The target is the TraW conjugative transfer protein, or possibly one domain of it.

Target sequence: MKFSKAVAAAMLVAGAIGDVHAGMLGAIGPAYPIAEPDAVAQIMAKLRVKERSGELKRLQEAATHRSLDSAQNPAPVEGIRTATERSLRLIDPTVTYSKPVTTDDGRVVIPAGTKLNPLDLMPFTETLVFFDGRDREQAAGVERMMAHAGARVKPVLIAGSWLDLTKQFKKQVYFDQHGVLSARFGISVVPAVIQQRGKQLELSVIPAKELQ

Starting minibinder: DEEVDLTDEDFEELAEFFVRLLKIAGRASRDNFIKSNREHENFHFQLRDPGSGRELSDSNLKRLYDEARRRLQ

Folding the sequences together gives this model.
């Protein structure tokens, strides 16, 4: 979706460039042997037009490259370190309703204080792996996990180029923009793996060399 | 089209989750159900878009509620 918008912008720029080229071809012909004073002025004008056209193309190309770089390299999530040892923490996803849930006319259908564990309703079938894509060992470890566990592994970057890694993995790689997911799961060390364990979520910190 | 939609698999899993939750929430209206879902954000970690980190949109939540209601008829 966002990548499609960038492609459309590039096509629009290309269309504008086409009009400039047509104007240049009609200005001066080499078959005019008039060597009068205006010939020098015509040559200088042609050179100035060509120079401006070349500079405009360079500026457009630079802007396109900056846009692609920004999409490929979102700002790193701050405050996340590289794992040097294993650790494990269990997360109880149980929700306590702080306010009642009602019908439109105010009848209570879920009282305040009700506890609900979403895993009692449905299993969490995905494995999320958070990693630093600038670290070759982490990327290689995540790639091994994806080869063994298949589509249920969803790789989530906290840093690095999600487009480059999507091409390398030949599968969609995600990015935790602004660290929203990392903050929600309390992730401060990567690689970090989240998956269901019984009625809880397991957060496993695993050094890159030990990912499989 | 205009917004990144849930995949068919994600939509199906969330719709079934909404069915099971509506069995508990009874006749909660669509607006009350959606407000409750946002206040108790545990649902987001099952099928949120982890790449963007964004919450499910009101449009997606309404589609999910409507589908779940159709299944409960």
């Amino acid at each position: 979706m966002k990548f499609s918008k960038a492609v459309a912008a590039a096509m629009l720029v290309a269309g504008a460039i086409g009009d400039v080229h047509a104007g240049m071809l009609g200005a001066i012909g080499p078959a005019y042997p008039i060597a009068e004073p205006d010939a020098v002025a015509q040559i200088m004008a042609k050179l100035r037009v060509k120079e401006r056209s070349g500079e405009l193309k360079r500026l457009q190309e630079a802007a396109t490259h900056r846009s692609l770089d920004s999409a490929q390299n979102p700002a790193p999530v701050e405050g996340i370190r590289t794992a040097t040892e294993r650790s494990l923490r269990l997360i109880d996803p149980t929700v306590t309703y702080s306010k009642p849930v009602t019908t439109d006319d105010g009848r209570v259908v879920i009282p305040a204080g009700t506890k609900l564990n979403p895993l009692d309703l449905m299993p969490f079938t995905e494995t999320l792996v958070f990693f630093d894509g600038r670290d070759r060992e982490q990327a290689a470890g995540v790639e091994r996990m994806m080869a063994h566990a298949g589509a249920r592994v969803k790789p989530v970057l906290i840093a690095g180029s999600w487009l480059d890694l999507t091409k390398q993995f030949k599968k969609q790689v995600y990015f935790d923009q602004h660290g929203v997911l990392s903050a929600r799961f309390g992730i401060s060390v990567v690689p970090a793996v989240i998956q269901q364990r019984g009625k809880q979520l397991e957060l496993s910190v695993i050094p890159a060399k030990e990912l499989q | 089209d205009e917004e990144v939609d849930l995949t068919d698999e994600d939509f199906e899993e969330l719709a079934e989750f909404f069915v099971r939750l509506l069995k508990i929430a009874g006749r909660a209206s669509r607006d009350n159900f959606i407000k409750s879902n946002r206040e108790h954000e545990n649902f987001h970690f099952q099928l949120r878009d982890p790449g963007s980190g964004r919450e499910l949109s009101d449009s997606n939540l309404k589609r999910l509620y409507d589908e779940a209601r159709r299944r409960l008829q």

All structures and binding outcomes here are a computer model's predictions, not measurements.

What does F17H+A28Y do to the starting binder?

It is predicted to weaken binding greatly, and the model cannot place the variant with confidence. The binder's Phe17, in helix 1, lies against the target's Pro118, Leu121 and Met122, a nonpolar patch that probably suits histidine less well. Its loop residue Ala28 only grazes the target, where tyrosine might be crowded. Either replacement could be responsible, and the starting design remains the incumbent, the best so far.

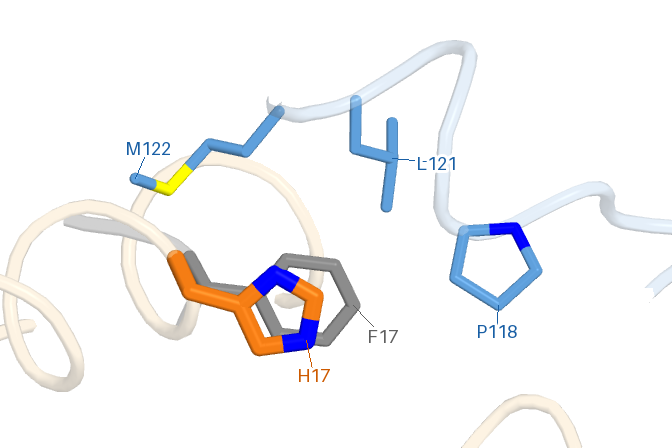
F17H near the target's Pro118, Leu121 and Met122, overlaid on the earlier complex, with the old side chain gray, the new one orange and target residues blue. Only one of the repeated predictions is pictured each time, with dashes for its possible hydrogen bonds; only those that persist from model to model count as bonds in the text.

How does E3H+A25H fare?

By the model, it is about as likely to bind as the incumbent, which stays. Binder position 3 has no lasting contact either way. In helix 1, Ala25 touches the target's Ile110, while His25 also reaches Val101 and hydrogen-bonds to Tyr97. The binder shifts, however, losing its Ser29 contact with target Asp104 and its His40 contact with target Val95. Gains and losses may cancel.

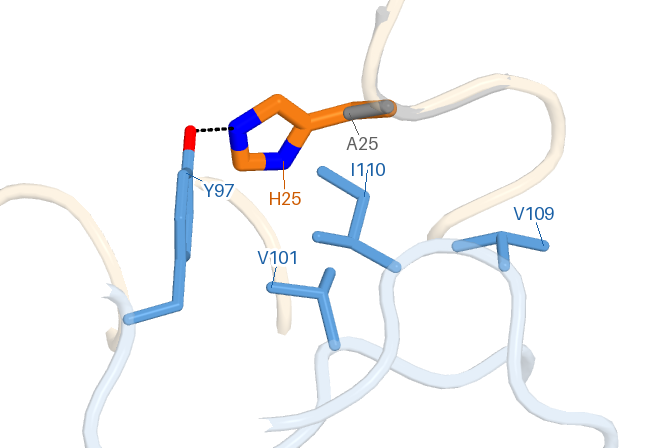
A25H with the target's Tyr97, Val101, Val109 and Ile110, the old binder overlaid on the new complex.

What follows from V4G+E16R?

Predicted binding weakens sharply, with no reliable placement. The binder's Val4 has no steady contact, though glycine could loosen its loop. Its Glu16, in helix 1, rests against the target's Met122, and arginine reverses the charge there. The contacts do not reveal which matters.

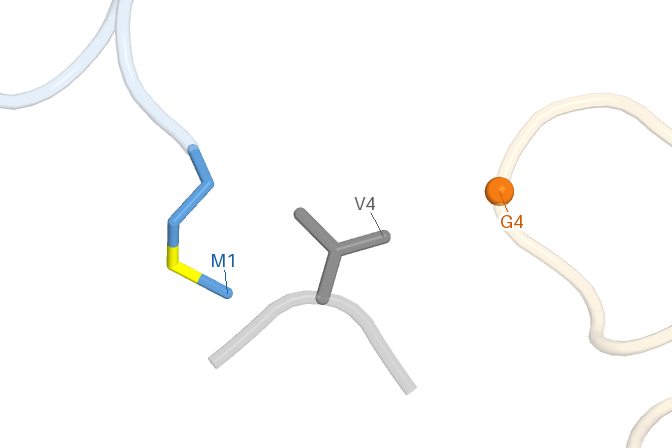
V4G and the target's Met1, overlaid on the earlier complex.

And if the replacements are D10E+A25I+E39A?

The variant is far less likely to bind, by the model, which again finds no convincing arrangement. In the binder, D10E keeps a negative charge near the target's Glu126, and E39A removes a helix 2 side chain that brushes target Lys99. Since histidine is tolerated at binder position 25, size alone is a poor explanation. Isoleucine's branching might fit badly, but it is not tested separately.

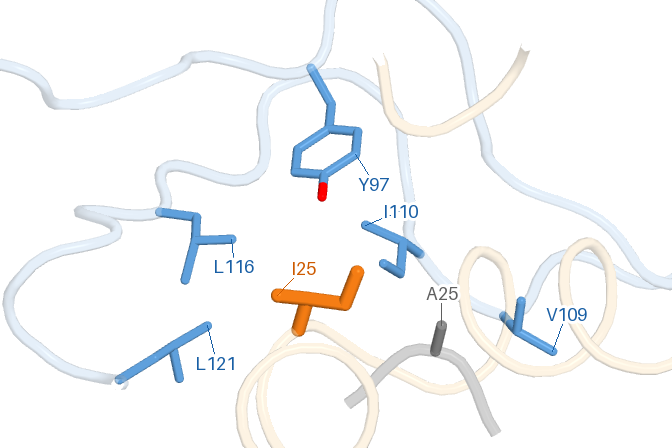
A25I among the target's Tyr97, Val109, Ile110, Leu116 and Leu121, overlaid on the earlier complex.

What is the effect of R20S+S29K+H40A?

The model predicts much weaker binding and offers no dependable complex. All three binder positions touch the target in the incumbent. Arg20 lies along Leu121 and Met122 and hydrogen-bonds to the Leu121 backbone, a reach serine probably cannot match. Ser29 meets Asp104, while His40 contacts Val95, Tyr97 and the Ser98 backbone. The loss cannot be assigned to any one replacement.

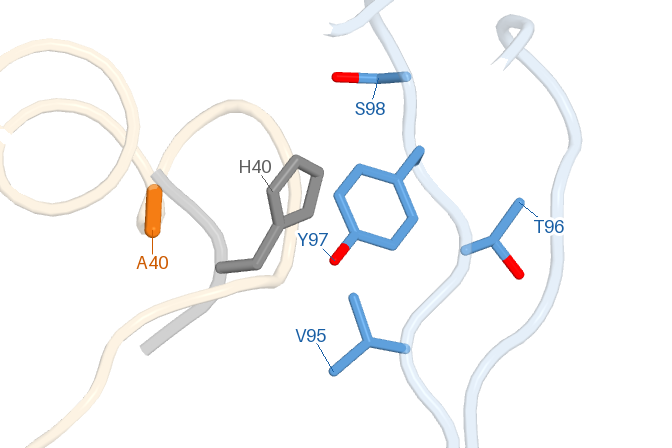
H40A beside the target's Val95, Thr96, Tyr97 and Ser98, overlaid on the earlier complex.

What happens with E2P+H40A+D49N?

This combination is predicted to strengthen binding greatly and becomes the incumbent. The binder's Pro2 and Asn49, both in loops, make no steady contact, although Asp49 had grazed target Tyr174. Ala40, in helix 2, only skims the target's Val95, Leu116 and Pro118. As the binder shifts, its Ser36 and Asn37 take over the contact with target Tyr97, Asn37 adding a hydrogen bond.

Removing histidine may let helix 2 settle differently, but removing two negative charges could also contribute. H40A evidently need not be harmful, which points toward R20S or S29K in the previous variant.

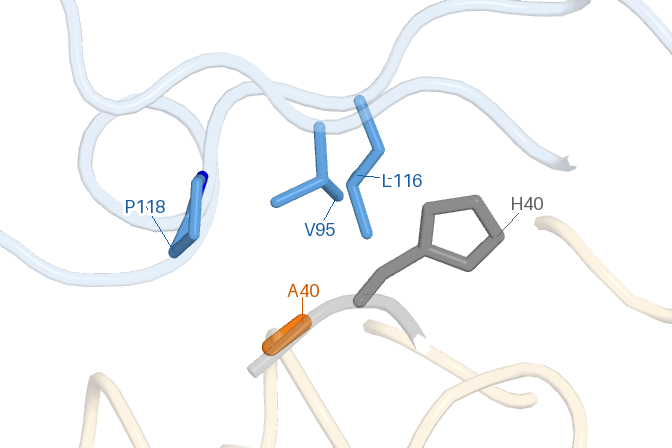
H40A with the target's Val95, Leu116 and Pro118, the old binder overlaid on the new complex.

Where does A25S+P50E leave the design?

It is predicted to weaken binding, so the incumbent holds. The binder's Ser25 makes the same faint contacts as alanine. Its loop residue Pro50 nestles against the target's Val156 and Tyr174, whereas glutamate keeps only Tyr174. A rigid, nonpolar ring plausibly suits that surface better. Helix 1 also loses contact with target Ile110 and some with Met122.

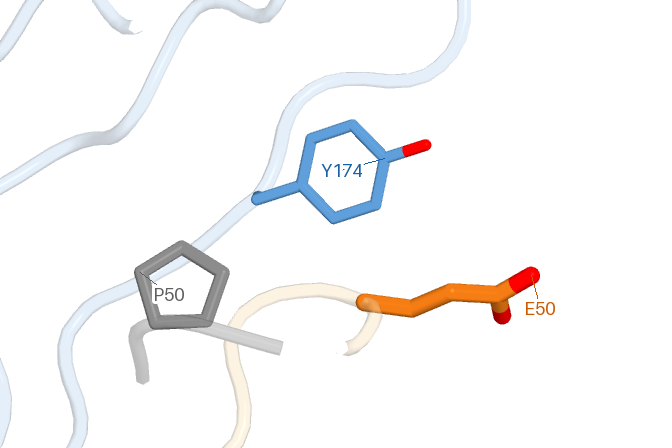
P50E beside the target's Tyr174, the old binder overlaid on the new complex.

How does the model judge S29H+F43V?

It finds the variant less likely to bind. The binder's His29 preserves serine's contact with target Asp104 and its backbone hydrogen bond to target Thr102. In helix 2, though, Phe43 spans the target's Pro93, Pro118, Leu119, Arg184 and Leu201, and valine reaches only Pro118. Underfilling this largely hydrophobic pocket is the likelier cause, despite a new salt bridge from binder Glu39 to target Arg184.

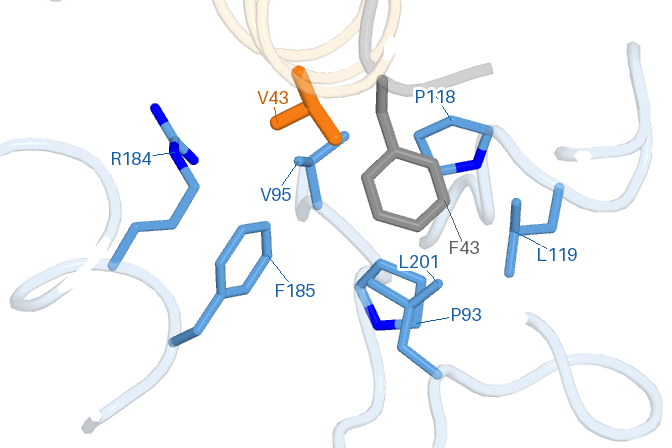
F43V among the target's Pro93, Val95, Pro118, Leu119, Arg184, Phe185 and Leu201.

What comes of R27W+Q46G?

Binding is predicted to be far weaker. The binder's loop residue Arg27 lightly touches the target around Thr103, but Trp27 lies against Val180, Leu181 and Arg184, with the whole binder docked differently. Gly46 gives up glutamine's slight contact with target Leu181 and may destabilize helix 2. New hydrophobic contacts need not be a gain when the original arrangement is lost.

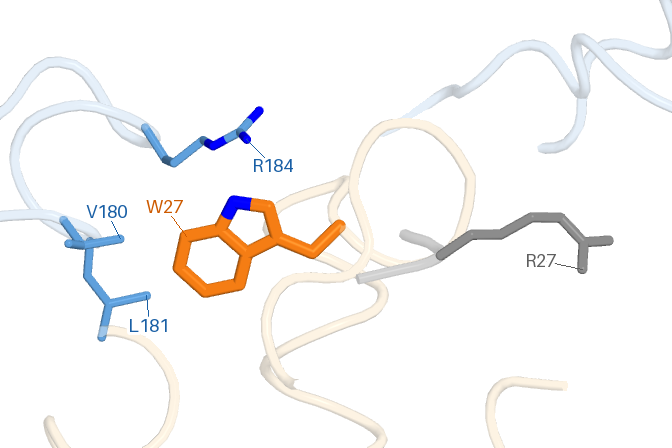
R27W with the target's Val180, Leu181 and Arg184, the old binder overlaid on the new complex.

What about D1E+S52A?

The variant is more likely to bind, by the model, and is carried forward as the incumbent. Both replacements are in binder loops. Position 1 stays free of steady contact, and Ala52 just brushes the target's Ala9, which serine did not. The binder shifts, and its Glu39 forms a salt bridge with target Arg184. That may help, but the local contacts explain little.

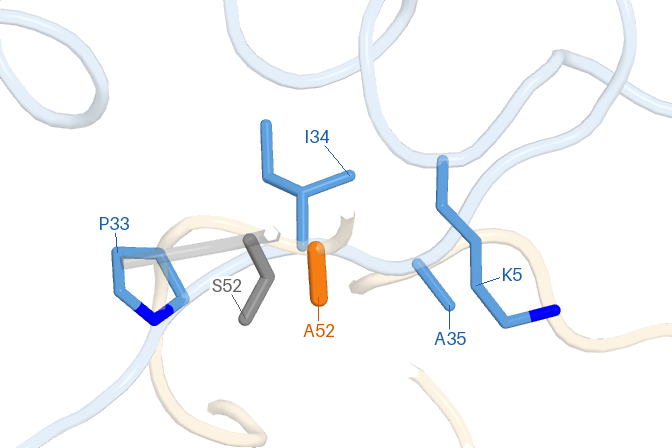
S52A with the target's Lys5, Pro33, Ile34 and Ala35, the old binder overlaid on the new complex.

How does A28E+A52N compare?

It brings a large drop in predicted binding. Both binder alanines touch the target lightly, Ala28 along Val101 to Thr103 and Val109, and Ala52 at Ala9. Neither replacement keeps a steady contact, and the backbone hydrogen bond from binder Ser29 to target Thr102 disappears. Glutamate may displace this loop, perhaps repelled by the target's nearby Asp104.

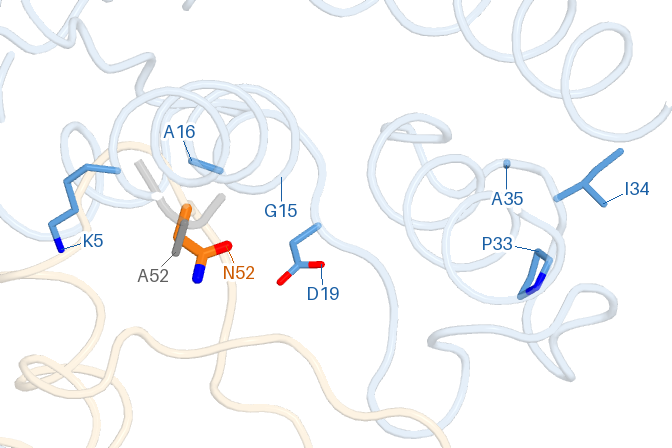
A52N with the target's Lys5, Gly15, Ala16, Asp19, Pro33, Ile34 and Ala35.

What does R27V+L47V+E55D change?

By the model, binding becomes much less likely. Contacts at binder loop positions 27 and 55 are unchanged. Leu47, in helix 2, reaches the target's Phe124, Phe185 and Leu201, but the shorter valine keeps only Phe124. The neighboring binder residue Arg48 also loses target Phe124 and its hydrogen bond to the Met122 backbone. A poorly filled hydrophobic site seems the best explanation.

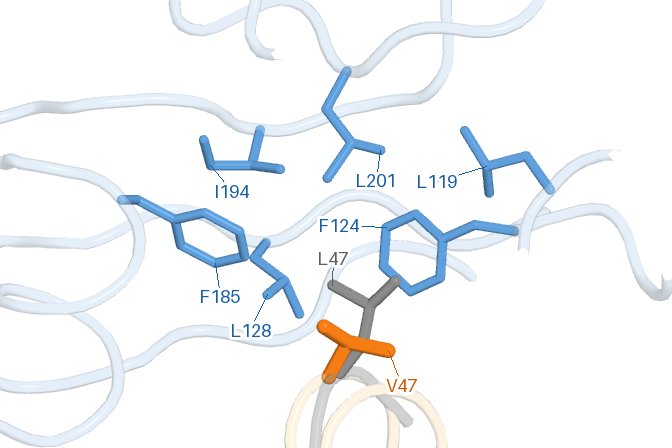
L47V among the target's Leu119, Phe124, Leu128, Phe185, Ile194 and Leu201.

What is predicted for E16S+F43L?

Binding is expected to weaken. The binder's Ser16 retains only a trace of glutamate's contact with target Met122. Leu43 meets the target's Arg184 and Phe185 instead of Pro93, Pro118, Leu119 and Leu201, and binder Glu39 loses its salt bridge. Together with the valine variant, this suggests that the pocket wants phenylalanine's shape as well as its hydrophobicity, though E16S may share the cost.

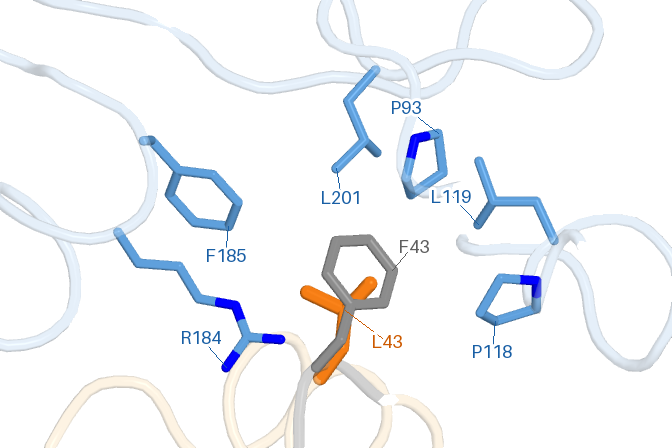
F43L among the target's Pro93, Pro118, Leu119, Arg184, Phe185 and Leu201.

How do G51E+A52M+R54I play out?

These replacements in one binder loop are predicted to weaken binding markedly. Gly51 skims the target's Ala9, Tyr174, Phe175 and Gln177, while Glu51 leans on Tyr174 alone. Met52 loses the touch on target Ala9, and position 54 stays out of contact. The binder shifts, possibly because this loop needs glycine's flexibility or small side chains.

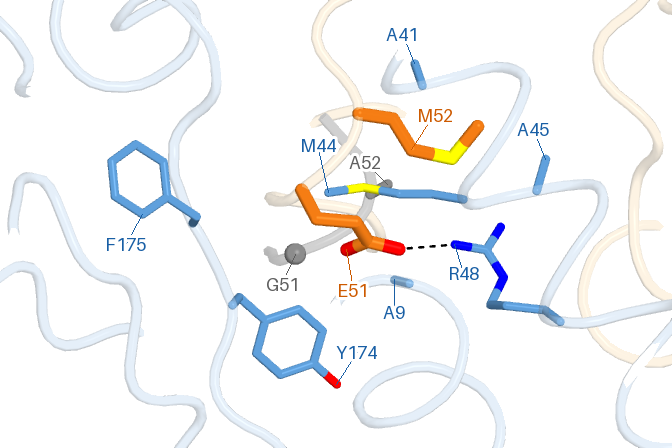
G51E and A52M with the target's Ala9, Ala41, Met44, Ala45, Arg48, Tyr174 and Phe175.

Does F45R+N49S make a difference?

Yes, the variant is far less likely to bind, by the model. The contacts hardly explain why: binder position 45 has no steady target contact, and Ser49 merely grazes target Lys154. The binder shifts and its Glu13 leaves target Met122. Phe45, in helix 2, might support the binder's own fold.

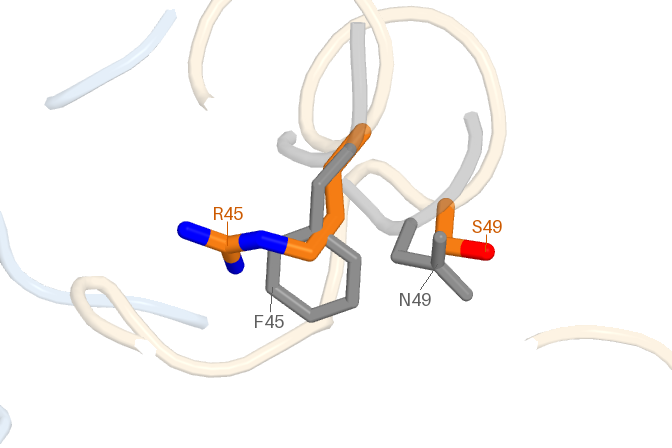
N49S and F45R, the old binder overlaid on the new complex, with no target residue close enough to draw.

What results from A28Q+F43Y+A52I?

The model predicts a steep weakening of binding. The binder's Tyr43 keeps target Pro93 but trades Pro118, Leu119 and Leu201 for Arg184 and Phe185, perhaps because its hydroxyl suits the pocket poorly. Gln28 and Ile52 touch the target only faintly. Binder Ser29 loses its backbone bond to target Thr102, as it did beside Glu28, and binder Ser36 leaves target Tyr97. A new salt bridge from binder Arg48 to target Glu126 does not compensate.

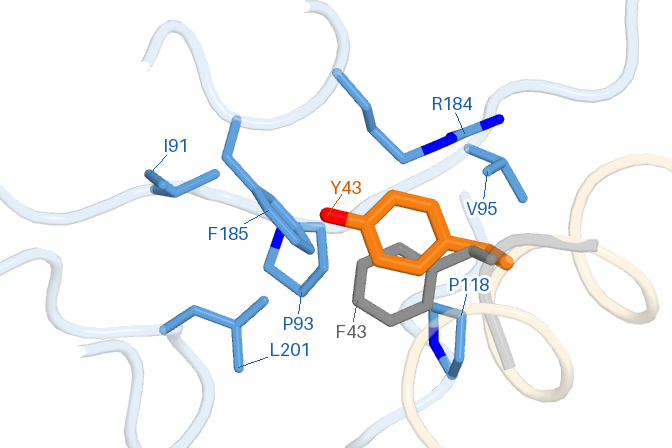
F43Y among the target's Ile91, Pro93, Val95, Pro118, Arg184, Phe185 and Leu201.

How does R20K+A25N+L56E turn out?

It is predicted to weaken binding substantially. The binder's Lys20 keeps arginine's hydrogen bond to the target's Leu121 backbone but loses Met122. Asn25 presses a polar group against target Val101 and Ile110, while position 56 remains without contact. The binder shifts, bringing its Asp10 near the like-charged target Glu126 and breaking its Glu39 salt bridge and Arg48 bond to Met122. No single cause stands out.

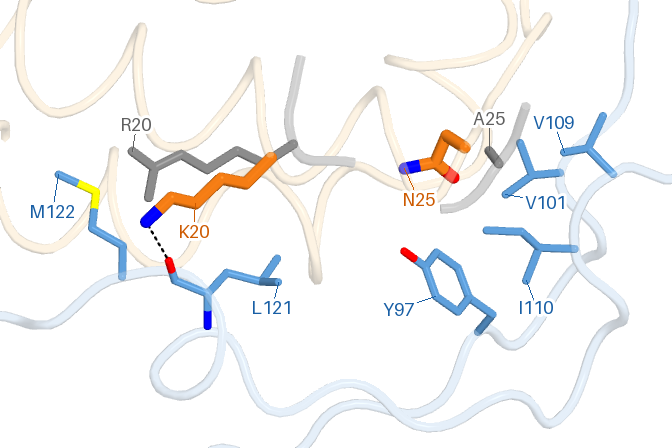
R20K and A25N with the target's Tyr97, Val101, Val109, Ile110, Leu121 and Met122.

Which design is best overall?

It is the incumbent carrying D1E+E2P+H40A+D49N+S52A, predicted to bind far more strongly than the start, with a confidently modelled interface.

Its sequence: EPEVDLTDEDFEELAEFFVRLLKIAGRASRDNFIKSNREAENFHFQLRNPGAGRELSDSNLKRLYDEARRRLQ

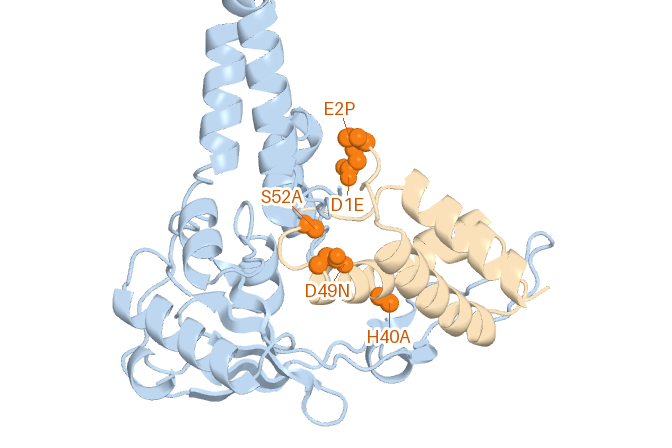
The final complex, with the target pale blue, the binder pale orange and side chains that differ from the start as orange spheres.

What does this target want from a binder?

The predictions favor nonpolar anchors on both helices, although every replacement was tested alongside others. In helix 2, Phe43 fills the pocket of target Pro93, Pro118, Leu119 and Leu201, and Leu47 reaches target Phe124 and Phe185. In helix 1, Phe17, Leu21, Ile24 and the long side chains of Glu16 and Arg20 cover the target's Leu121 and Met122 patch. The binder's Pro50 adds a ring against target Val156 and Tyr174.

Polar links surround these anchors: binder Arg20 and Arg48 bond to the target's backbone, Ser29 to Thr102, Asn37 to Tyr97, Glu39 to Arg184 and Asp10 to Lys5. Small residues appear to suit binder positions 28, 40, 51 and 52. The predictions argue against shrinking the anchors or making them polar, enlarging the closely placed loop residues, and assuming that a residue such as Phe45 is dispensable because it does not touch the target.